# Binder mutations at the helix and strand site of an Aquirufa GLPGLI protein

The target was a GLPGLI family protein from Aquirufa. Its site comprised a helix, an adjacent strand and the loop joining them, with further strands and loops at one end. The binder was a 64-residue minibinder. All structures and binding effects reported here were computed, and none was measured.

Target sequence: MKKYVIVILLSLLPRMFLAQNGIIVTYEENQFGNTNTMRLTSNGEMSIYKMMARKERQQNPAQVMRAIQDMDKNAIYLVKLFKDNKILYPAIRVFDRKKEIISDSLNSIKWKIMSNIPPTKYLGRKVKIAKCRFRERNYIAYYCPDIPISDGPFKFNGLPGIILKIETDDHMFSFSATKIEFVENPQIKIAPKYFSNQIPFWAYVKLAKKEMAENYKQFLSTLPPDQRNTKFDVKIDRLEMVF

Starting binder sequence: SKYSSFVKLMMQIVEAMKKLGITDLKKYKIKVKIFQDEYGRIHGANVIVTRGKKTYFITIKVKH

Structure prediction before any mutation:
């Protein structure tokens, strides 16, 4: 009888220590041929996704761990809160006024795992392929099941492993991991403003469309009076094609 | 600034059209594709301007 109590206690300890594991993934984000270096810091319960300033690209994991506890109050980042099923990030308005925090859902991505495609390698790691259609774009994702953190760059999440590469089928947008670093117990502190003045994603979309229509009207007023009835067929090409 | 990034870009497009000799804008079919990132920044535009058999291509790049 006493041996079963010891066995039960031993099987609990490893799971407690594994819950403290975290990951830092550096991505090259390409949009329209322009690149940004991005950093995901994730512990599987929450994560931040942030553009790296030039000097931040030199940080080692210990410096990153300190930085996520002492982030500038004006820093712009995307937060995933997995238990709350929420993504939080500052809105960018056309008029660049006070920015609301956009609240979006984590579970809006429907993945199709491509079981008929053999696994391949990325950064020396075995990756599997999944596809989705998300906000009017088709994506191909490469995820690493051996790193069982259901996270990725930008809003991408929900695969059984970390997303190491994802791109649109037209190749206009891509997110490619260049470095993977393992850390213990990342202490992520979210600025209090992220929890106030929130707007739901689809309410923000409606507001942004209204502001764009106002800006289009303002543009027409800059033309000579006899040219103000000119029709410009304007399309916005962006990652989320719902605006 | 008095104008948003969108309005400024559209004004640059009109100025580029003027430099190509296109001053009576309403006589042309004008297609504008604006490139915007997830942070709201406008990176530029591709413009196709047509009238009859004539086609003009305008590319605007915006640095940030």
């Amino acid at each position: 009888m006493k041996k079963y109590v010891i066995v039960i206690l031993l099987s609990l300890l490893p799971r407690m220590f594994l819950a403290q594991n975290g990951i830092i993934v550096t991505y090259e984000e390409n949009q329209f041929g322009n690149t940004n270096t991005m950093r995901l810091t994730s512990n599987g319960e929450m994560s931040i996704y942030k553009m790296m300033a030039r000097k931040e690209r030199q940080q080692n994991p210990a410096q990153v761990m300190r930085a996520i506890q002492d982030m500038d109050k004006n820093a712009i980042y995307l937060v995933k809160l997995f238990k709350d099923n929420k993504i939080l990030y500052p809105a960018i308005r056309v008029f660049d006024r006070k920015k609301e925090i956009i609240s979006d859902s984590l579970n809006s991505i429907k993945w199709k795992i491509m079981s008929n495609i053999p696994p391949t390698k990325y950064l020396g790691r075995k990756v599997k392929i999944a596809k989705c259609r998300f906000r009017e774009r088709n994506y191909i994702a490469y995820y690493c099941p051996d790193i069982p953190i259901s996270d990725g760059p930008f809003k991408f999440n929900g695969l059984p492993g970390i997303i190491l590469k994802i791109e649109t089928d037209d190749h206009m947008f891509s997110f490619s991991a260049t470095k993977i670093e393992f850390v213990e117990n990342p202490q992520i502190k979210i600025a209090p403003k992220y929890f106030s003045n929130q707007i739901p994603f689809w309410a923000y979309v409606k507001l942004a469309k209204k502001e764009m229509a106002e800006n289009y009207k303002q543009f027409l007023s800059t033309l000579p009076p006899d040219q103000r009835n000119t029709k410009f067929d304007v399309k916005i090409d962006r990652l989320e094609m719902v605006f | 600034s008095k104008y948003s990034s969108f309005v400024k870009l559209m004004m640059q497009i009109v100025e580029a059209m003027k430099k190509l000799g296109i001053t009576d804008l309403k006589k042309y079919k004008i297609k504008v594709k604006i490139f915007q990132d997830e942070y709201g920044r406008i990176h530029g535009a591709n413009v196709i301007v047509t009238r009859g058999k004539k086609t003009y291509f305008i590319t605007i790049k915006v640095k940030h």

In the starting model, binder Phe6, Val7, Met10 and Val14 formed a helical face against a largely hydrophobic surface that included target Phe219, Phe232 and Val234. The binder's first strand paired with the backbone of target Asp233, Lys235 and Asp237. Each candidate carried mutations in the binder and was compared with its parent, the best design up to that point.

## The paired strand and its flanking loops

The first candidate combined T23S, D24T and F35Y. Binder Thr23 had grazed target Gln227, Asp24 had hydrogen-bonded to it, and Phe35 had rested on target Phe32 and Asp237. Predicted binding held steady, and the parent was kept. Binder Ser23 gained a backbone hydrogen bond to Gln227 while positions 24 and 26 lost their bonds to it, possibly offsetting the gain. Tyr35 kept the same partners.

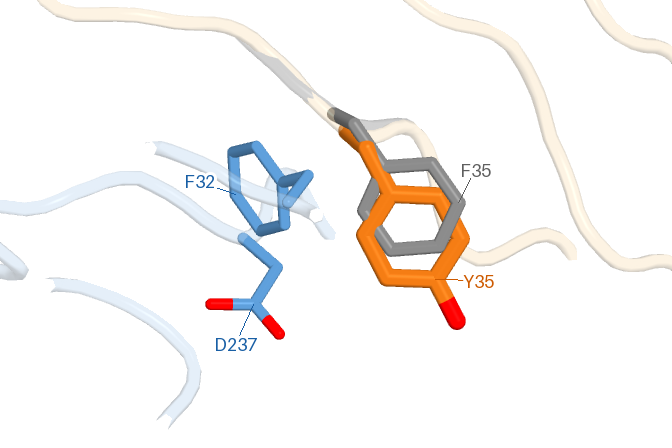
F35Y is shown beside target Phe32 and Asp237, with the old side chain gray, the new one orange and target residues blue. Dashes in these pictures mark polar contacts in a single prediction; the text goes by what most predictions agree on, which may be fewer bonds.

Q36M, E38D and H64N came next. Binder Gln36 had contacted target Ile236 and Asp237, Glu38 had hydrogen-bonded to target Gln31 and the Leu239 backbone, and His64 had no stable partner. The modelled hold was neither tighter nor looser. Met36 preserved the strand contacts and Asn64 stayed free. The shorter Asp38 lost both hydrogen bonds but still lay against target Phe154 and Leu239, suggesting that those bonds were dispensable.

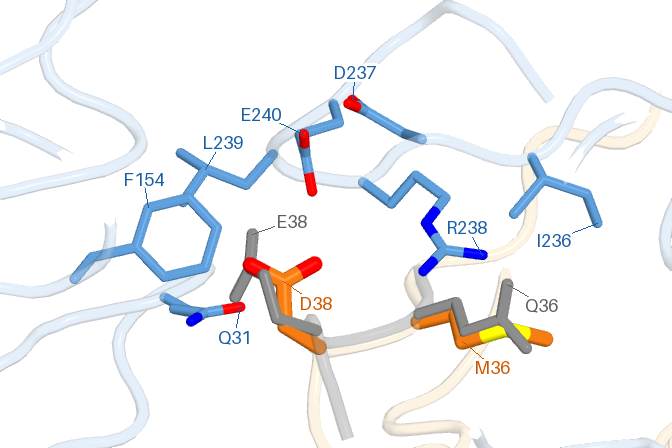
E38D and Q36M are shown with target residues including Gln31, Phe154, Ile236 and Leu239.

F35I alone replaced the binder ring lying on target Phe32 and Asp237. The prediction was for better binding, and this candidate became the parent. Ile35 touched the same residues, so its own contacts did not explain the gain. Elsewhere, binder Ser4 reached target Val94 and binder Gln36 reached target Arg238, which suggested some resettling of the interface.

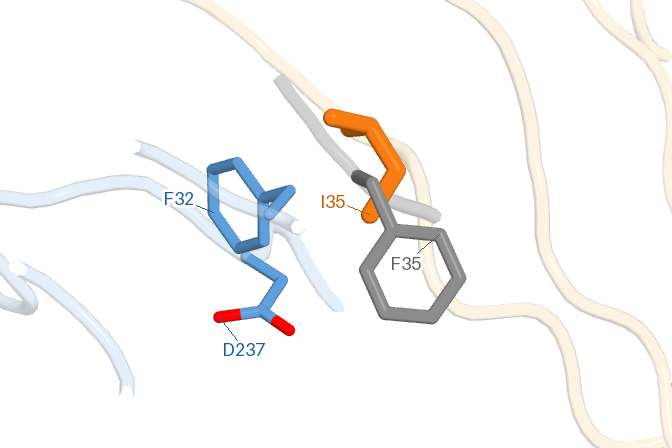
F35I is shown with target Phe32 and Asp237.

E38T removed a binder glutamate that now formed a salt bridge with target Arg238 and lay against target Phe154, Leu239 and the like-charged Glu240. With threonine in place, the binder was expected to bind about as well, and the mutation was not retained. Thr38 hydrogen-bonded to target Gln31, and binder Tyr39 to target Glu29. These bonds and reduced charge repulsion may have balanced the lost salt bridge.

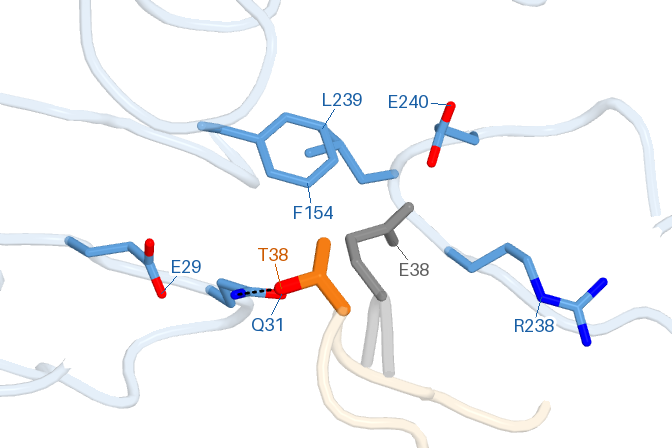
E38T is shown with target Glu29, Gln31, Phe154, Arg238, Leu239 and Glu240.

## The binder helix and surrounding contacts

K18A shortened a binder helix residue that had no lasting contact with the target. This form was predicted to grip about as tightly as the parent. Ala18 also made no stable contact, consistent with a position outside the interface.

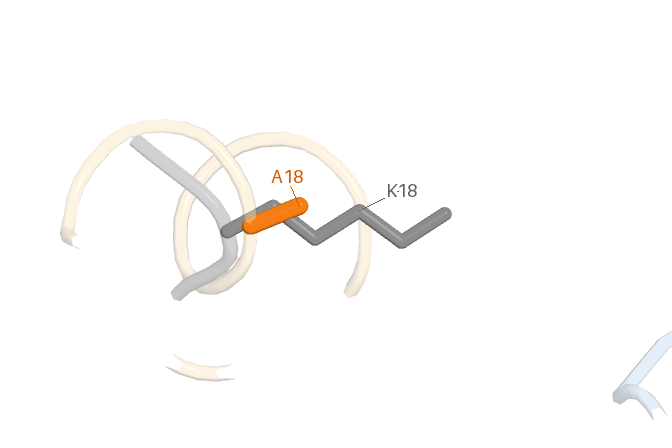
K18A is shown, with no target residue near enough to be drawn.

Y3F, K26L and K33R were made together. Binder Tyr3 had lain on target Gln218 and Thr222, Lys26 had hydrogen-bonded to target Asp226, Gln227 and Thr230, and Lys33 had brushed target Lys235 and Asp237. The computed outcome was essentially no change. Phe3 and Arg33 reproduced the old contacts, while Leu26 traded the hydrogen bonds for packing against target Asn229 and Thr230. That target loop apparently accepted either kind of contact.

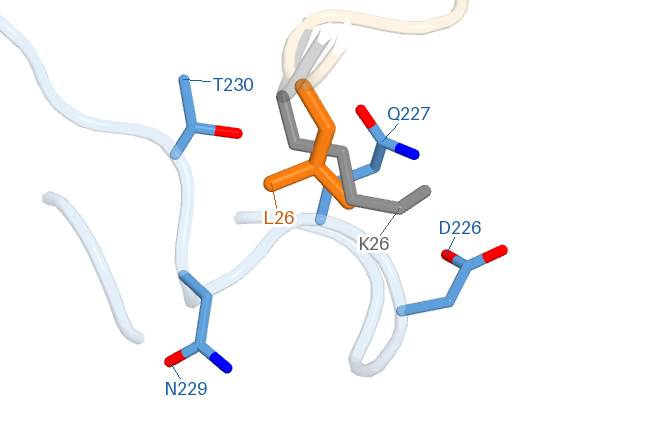
K26L is shown with target Asp226, Gln227, Asn229 and Thr230.

Another candidate joined Y3F to I35L and E38D. These altered the binder's contacts with target Gln218 and Thr222, with Phe32 and Asp237, and with the Arg238 loop, respectively. Predicted binding worsened, and the parent stood. Phe3 and Leu35 kept their partners. Asp38 retained the salt bridge and gained a backbone hydrogen bond to target Gln31, but lost the hydrogen bonds along the Arg238 loop, and binder Gln36 lost Arg238. Y3F and E38D had each appeared in neutral combinations, which cast suspicion on I35L without isolating it.

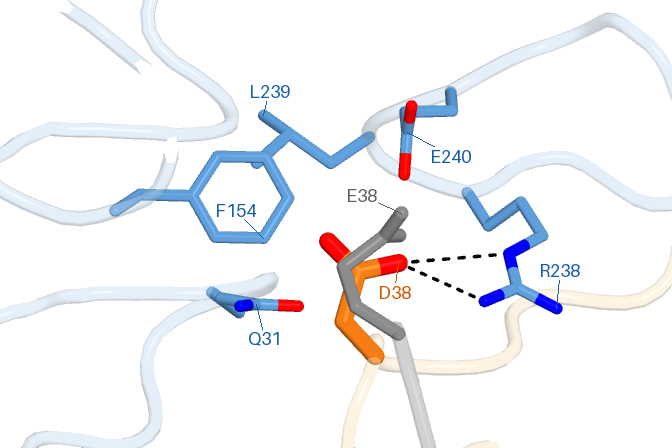
E38D is shown with target Gln31, Phe154, Arg238, Leu239 and Glu240.

K2T, F6Y and D24L followed. Binder Lys2 had skimmed target Gln218, Phe6 had sat among target Met212, Asn215, Tyr216 and Val234, and Asp24 had hydrogen-bonded to target Gln227. The modelled hold neither tightened nor loosened. Thr2 had no steady partner, Tyr6 exchanged Met212 for target Val94, and Leu24 met target Leu223, Gln227 and Phe232. Binder Leu25 lost Leu223, so the added leucine may simply have taken over packing from its neighbor.

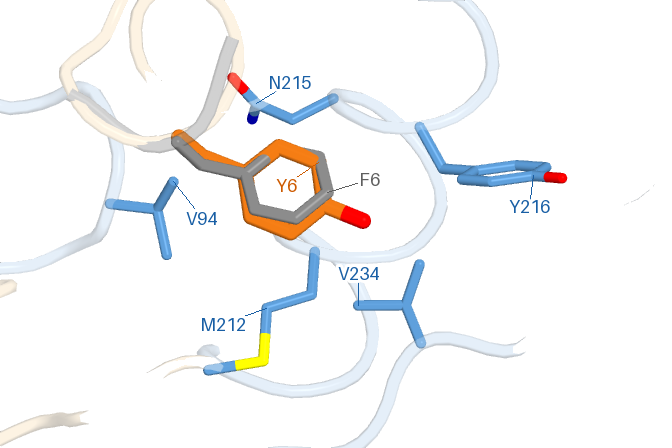
F6Y is shown with target Val94, Met212, Asn215, Tyr216 and Val234.

F6I, I30M and I34F exchanged hydrophobic side chains. Binder Phe6 had bridged the target helix and Val234, Ile30 had covered target Phe232, and Ile34 had met target Val234 and Ile236. The prediction showed no clear difference. Ile6 lost target Tyr216 and Val234 but reached Val94, while Met30 and Phe34 preserved both packing and strand pairing. This surface seemed tolerant of different nonpolar shapes.

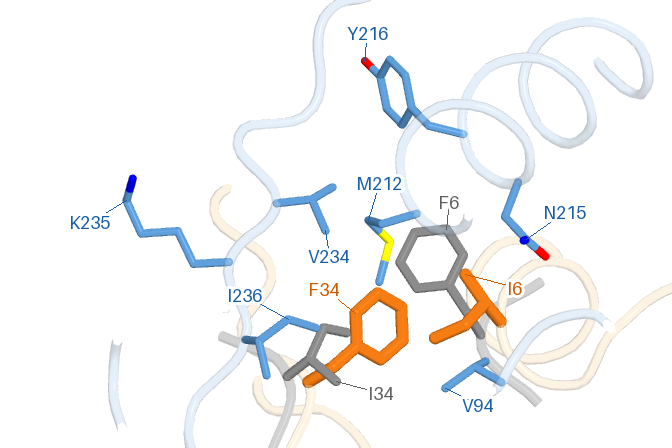
I34F and F6I are shown with target residues including Val94, Met212, Tyr216, Val234 and Ile236.

## The loops at either end of the strand

Y39F removed the hydroxyl from binder Tyr39, which in this parent lay against target Ile76, Tyr89 and Pro90 and paired with the Ile92 backbone. With phenylalanine there, the binder was expected to bind less well, and the mutation was dropped. Phe39 kept the backbone bond but shifted toward target Tyr77 and Leu78, and binder Glu38 lost its salt bridge to target Arg238. The hydroxyl may have helped position this loop, although it had made no hydrogen bond to the target in the parent.

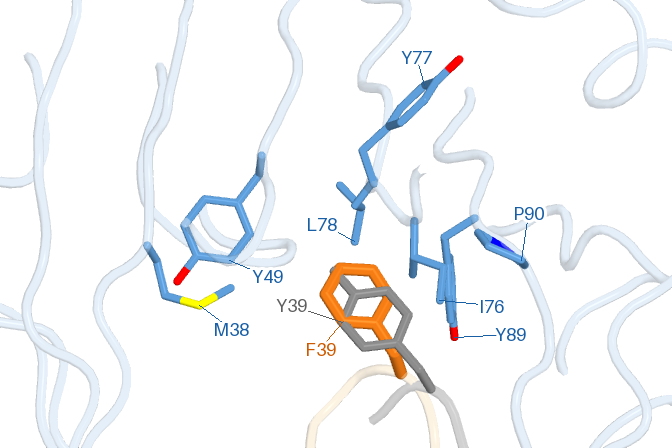
Y39F is shown with target residues including Ile76, Tyr77, Leu78, Tyr89 and Pro90.

K26P, I35F and E38T were then combined. Binder Lys26 had bonded to target Asp226, Gln227 and Thr230, Ile35 had touched target Phe32 and Asp237, and Glu38 had paired with target Arg238 near Glu240. This form was predicted to grip more tightly and became the parent. Pro26 rested on Gln227, the restored Phe35 kept the same partners, and Thr38 hydrogen-bonded to target Gln31 while touching Phe154 and Leu239. Proline may have stiffened its loop while threonine relieved charge repulsion. However, E38T alone had been neutral, isoleucine had earlier outperformed phenylalanine, and K26P was not isolated, so the gain could be assigned only to the combination.

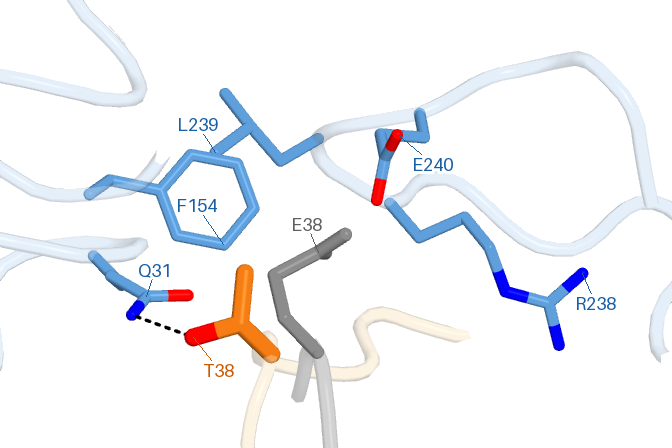
E38T is shown with target Gln31, Phe154, Arg238, Leu239 and Glu240.

## Side chains along the paired strand

In the new parent, F35A removed the binder ring that lay on target Phe32 and Asp237. The computed result was no appreciable change in binding. Ala35 still reached Phe32 but lost Asp237, and binder Gln36 gained contact with target Ile236. Bulk at position 35 appeared unnecessary in this background.

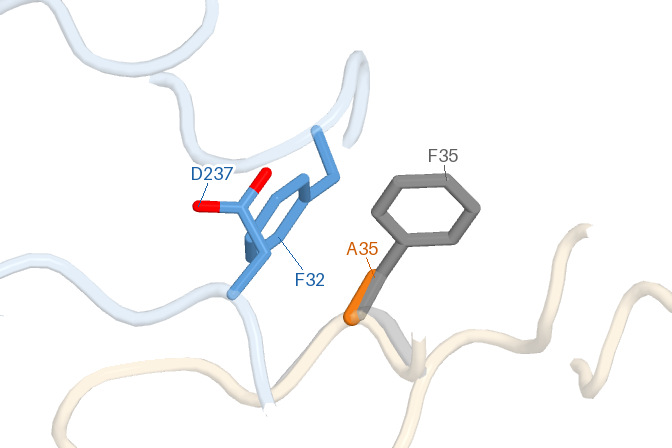
F35A is shown with target Phe32 and Asp237.

The next candidate carried K2R, I34V and F35Y. Binder Lys2 had only grazed target Gln218, Ile34 had rested on target Ile236, and Phe35 on target Phe32 and Asp237. Predicted binding remained level. Arg2 found no stable partner, and Val34 and Tyr35 kept the existing contacts. Valine, like isoleucine, is nonpolar and suits a strand, which probably made it an adequate substitute.

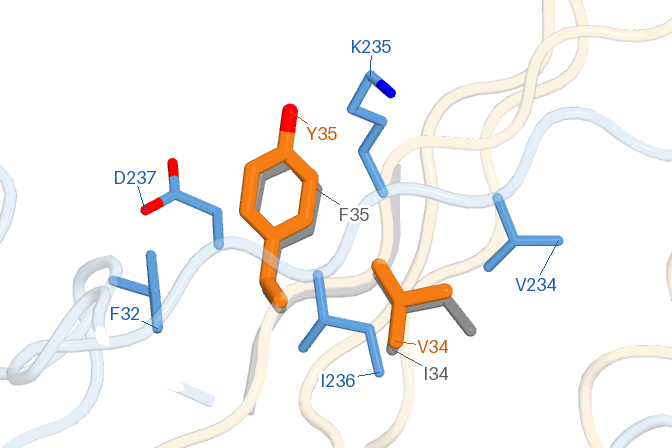
I34V and F35Y are shown with target Phe32, Val234, Lys235, Ile236 and Asp237.

I34E placed a carboxylate where binder Ile34 had lain against target Ile236 and paired with the backbone of target Lys235 and Asp237. The modelled hold became far looser, and the parent was kept. Glu34 preserved those contacts, but binder Asp37 and Thr38 lost interactions with target Gln31, including the threonine's hydrogen bonds. The likely cause was the cost of drawing a charge out of water into nonpolar surroundings, with the disturbance spreading to the following loop.

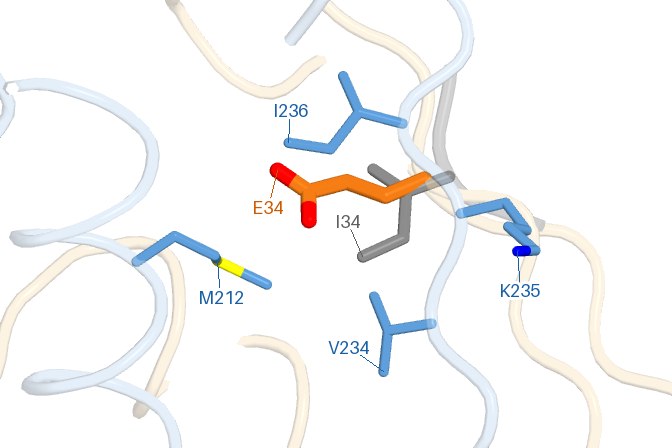
I34E is shown with target Met212, Val234, Lys235 and Ile236.

K33I replaced the neighboring binder lysine, which had leaned on target Asp237. No real difference in binding was predicted. Ile33 made only glancing contact with target Lys235 and Asp237, suggesting that the lysine had contributed little despite the opposite charge nearby.

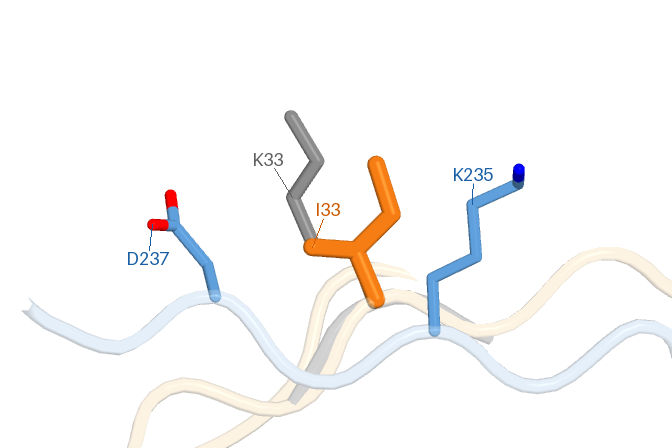
K33I is shown with target Lys235 and Asp237.

K33V put a smaller branched residue in place of the same lysine beside target Asp237. With valine there, the binder was expected to bind much as the parent did. Val33 scarcely reached target Lys235 and Asp237, while binder Lys31 gained contact with target Asp233. Position 33 again seemed to need neither length nor charge.

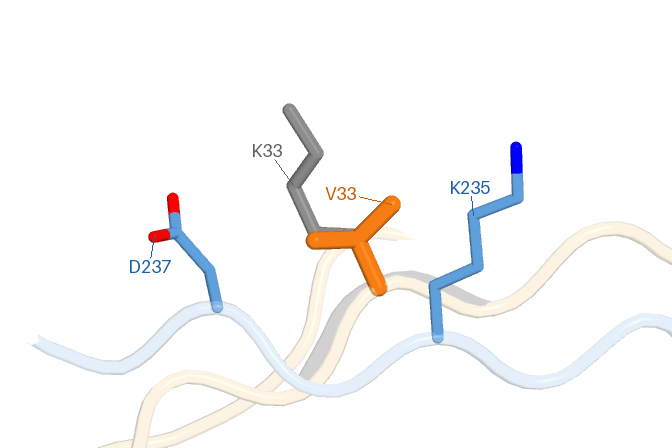
K33V is shown with target Lys235 and Asp237.

I30V trimmed binder Ile30, which had covered target Phe232 and paired with the Asp233 backbone. This form was predicted to grip about as tightly as the parent. Val30 maintained both interactions, so the extra carbon was probably dispensable.

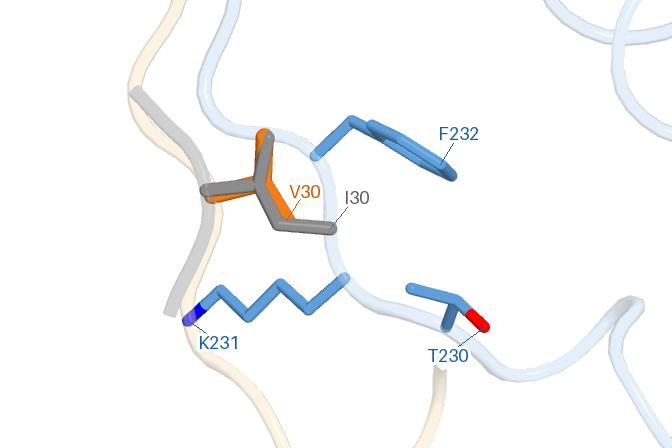
I30V is shown with target Thr230, Lys231 and Phe232.

F6P, I34K and Y39L were introduced together. Binder Phe6 had contacted target Met212, Asn215, Tyr216 and Val234, Ile34 had lain on target Ile236, and Tyr39 had touched target Met51 and hydrogen-bonded to Glu29. The computed outcome was a large decline in binding. Pro6 touched only target Val94 and Asn215, Lys34 lay against the nonpolar Val234 and Ile236, and Leu39 lost Glu29. Reduced helix packing, a poorly solvated charge and the missing hydrogen bond could each have contributed, but their effects were not separated.

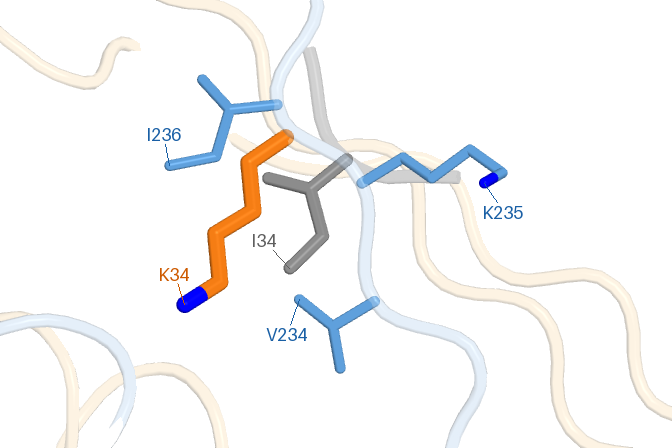
I34K is shown with target Val234, Lys235 and Ile236.

## The interface as a whole

The best design was the candidate made with K26P, I35F and E38T. Because I35F reversed F35I, it differed from the start only by K26P and E38T. Its predicted binding was far better than that of the starting design, and its interface was modelled with confidence.

Final binder sequence: SKYSSFVKLMMQIVEAMKKLGITDLPKYKIKVKIFQDTYGRIHGANVIVTRGKKTYFITIKVKH

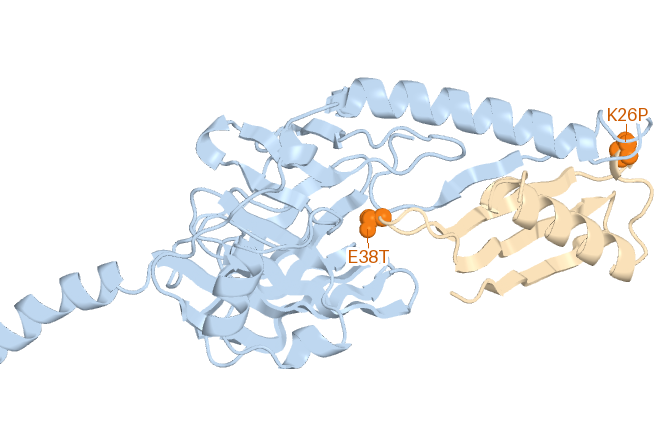
The final complex is shown with the target pale blue, the binder pale orange and side chains that differ from the start as orange spheres.

The predictions favored a binder that paired a strand with target Asp233, Lys235 and Asp237, through backbone bonds at binder positions 30, 32, 34 and 36, and covered the adjoining surface with nonpolar side chains. Binder Phe6, Val7, Met10 and Val14 supplied the helical part of that cover, although only Phe6 was varied. Position 30 accepted isoleucine, valine or methionine against target Phe232. The clearest preference was for a hydrophobic residue at position 34, beside target Ile236, where valine and phenylalanine were tolerated within combinations. Positions 33 and 35 were more permissive, although results at 35 depended on the surrounding sequence.

In the binder loops, the predictions favored Pro26 against target Gln227 together with a small polar Thr38 bonded to target Gln31. They also favored tyrosine at position 39, which hydrogen-bonded to target Glu29 in the final model. The changes to avoid were a charge at binder position 34 and loss of the Tyr39 hydroxyl, with proline at position 6 and leucine at position 35 suspect only from combined mutations.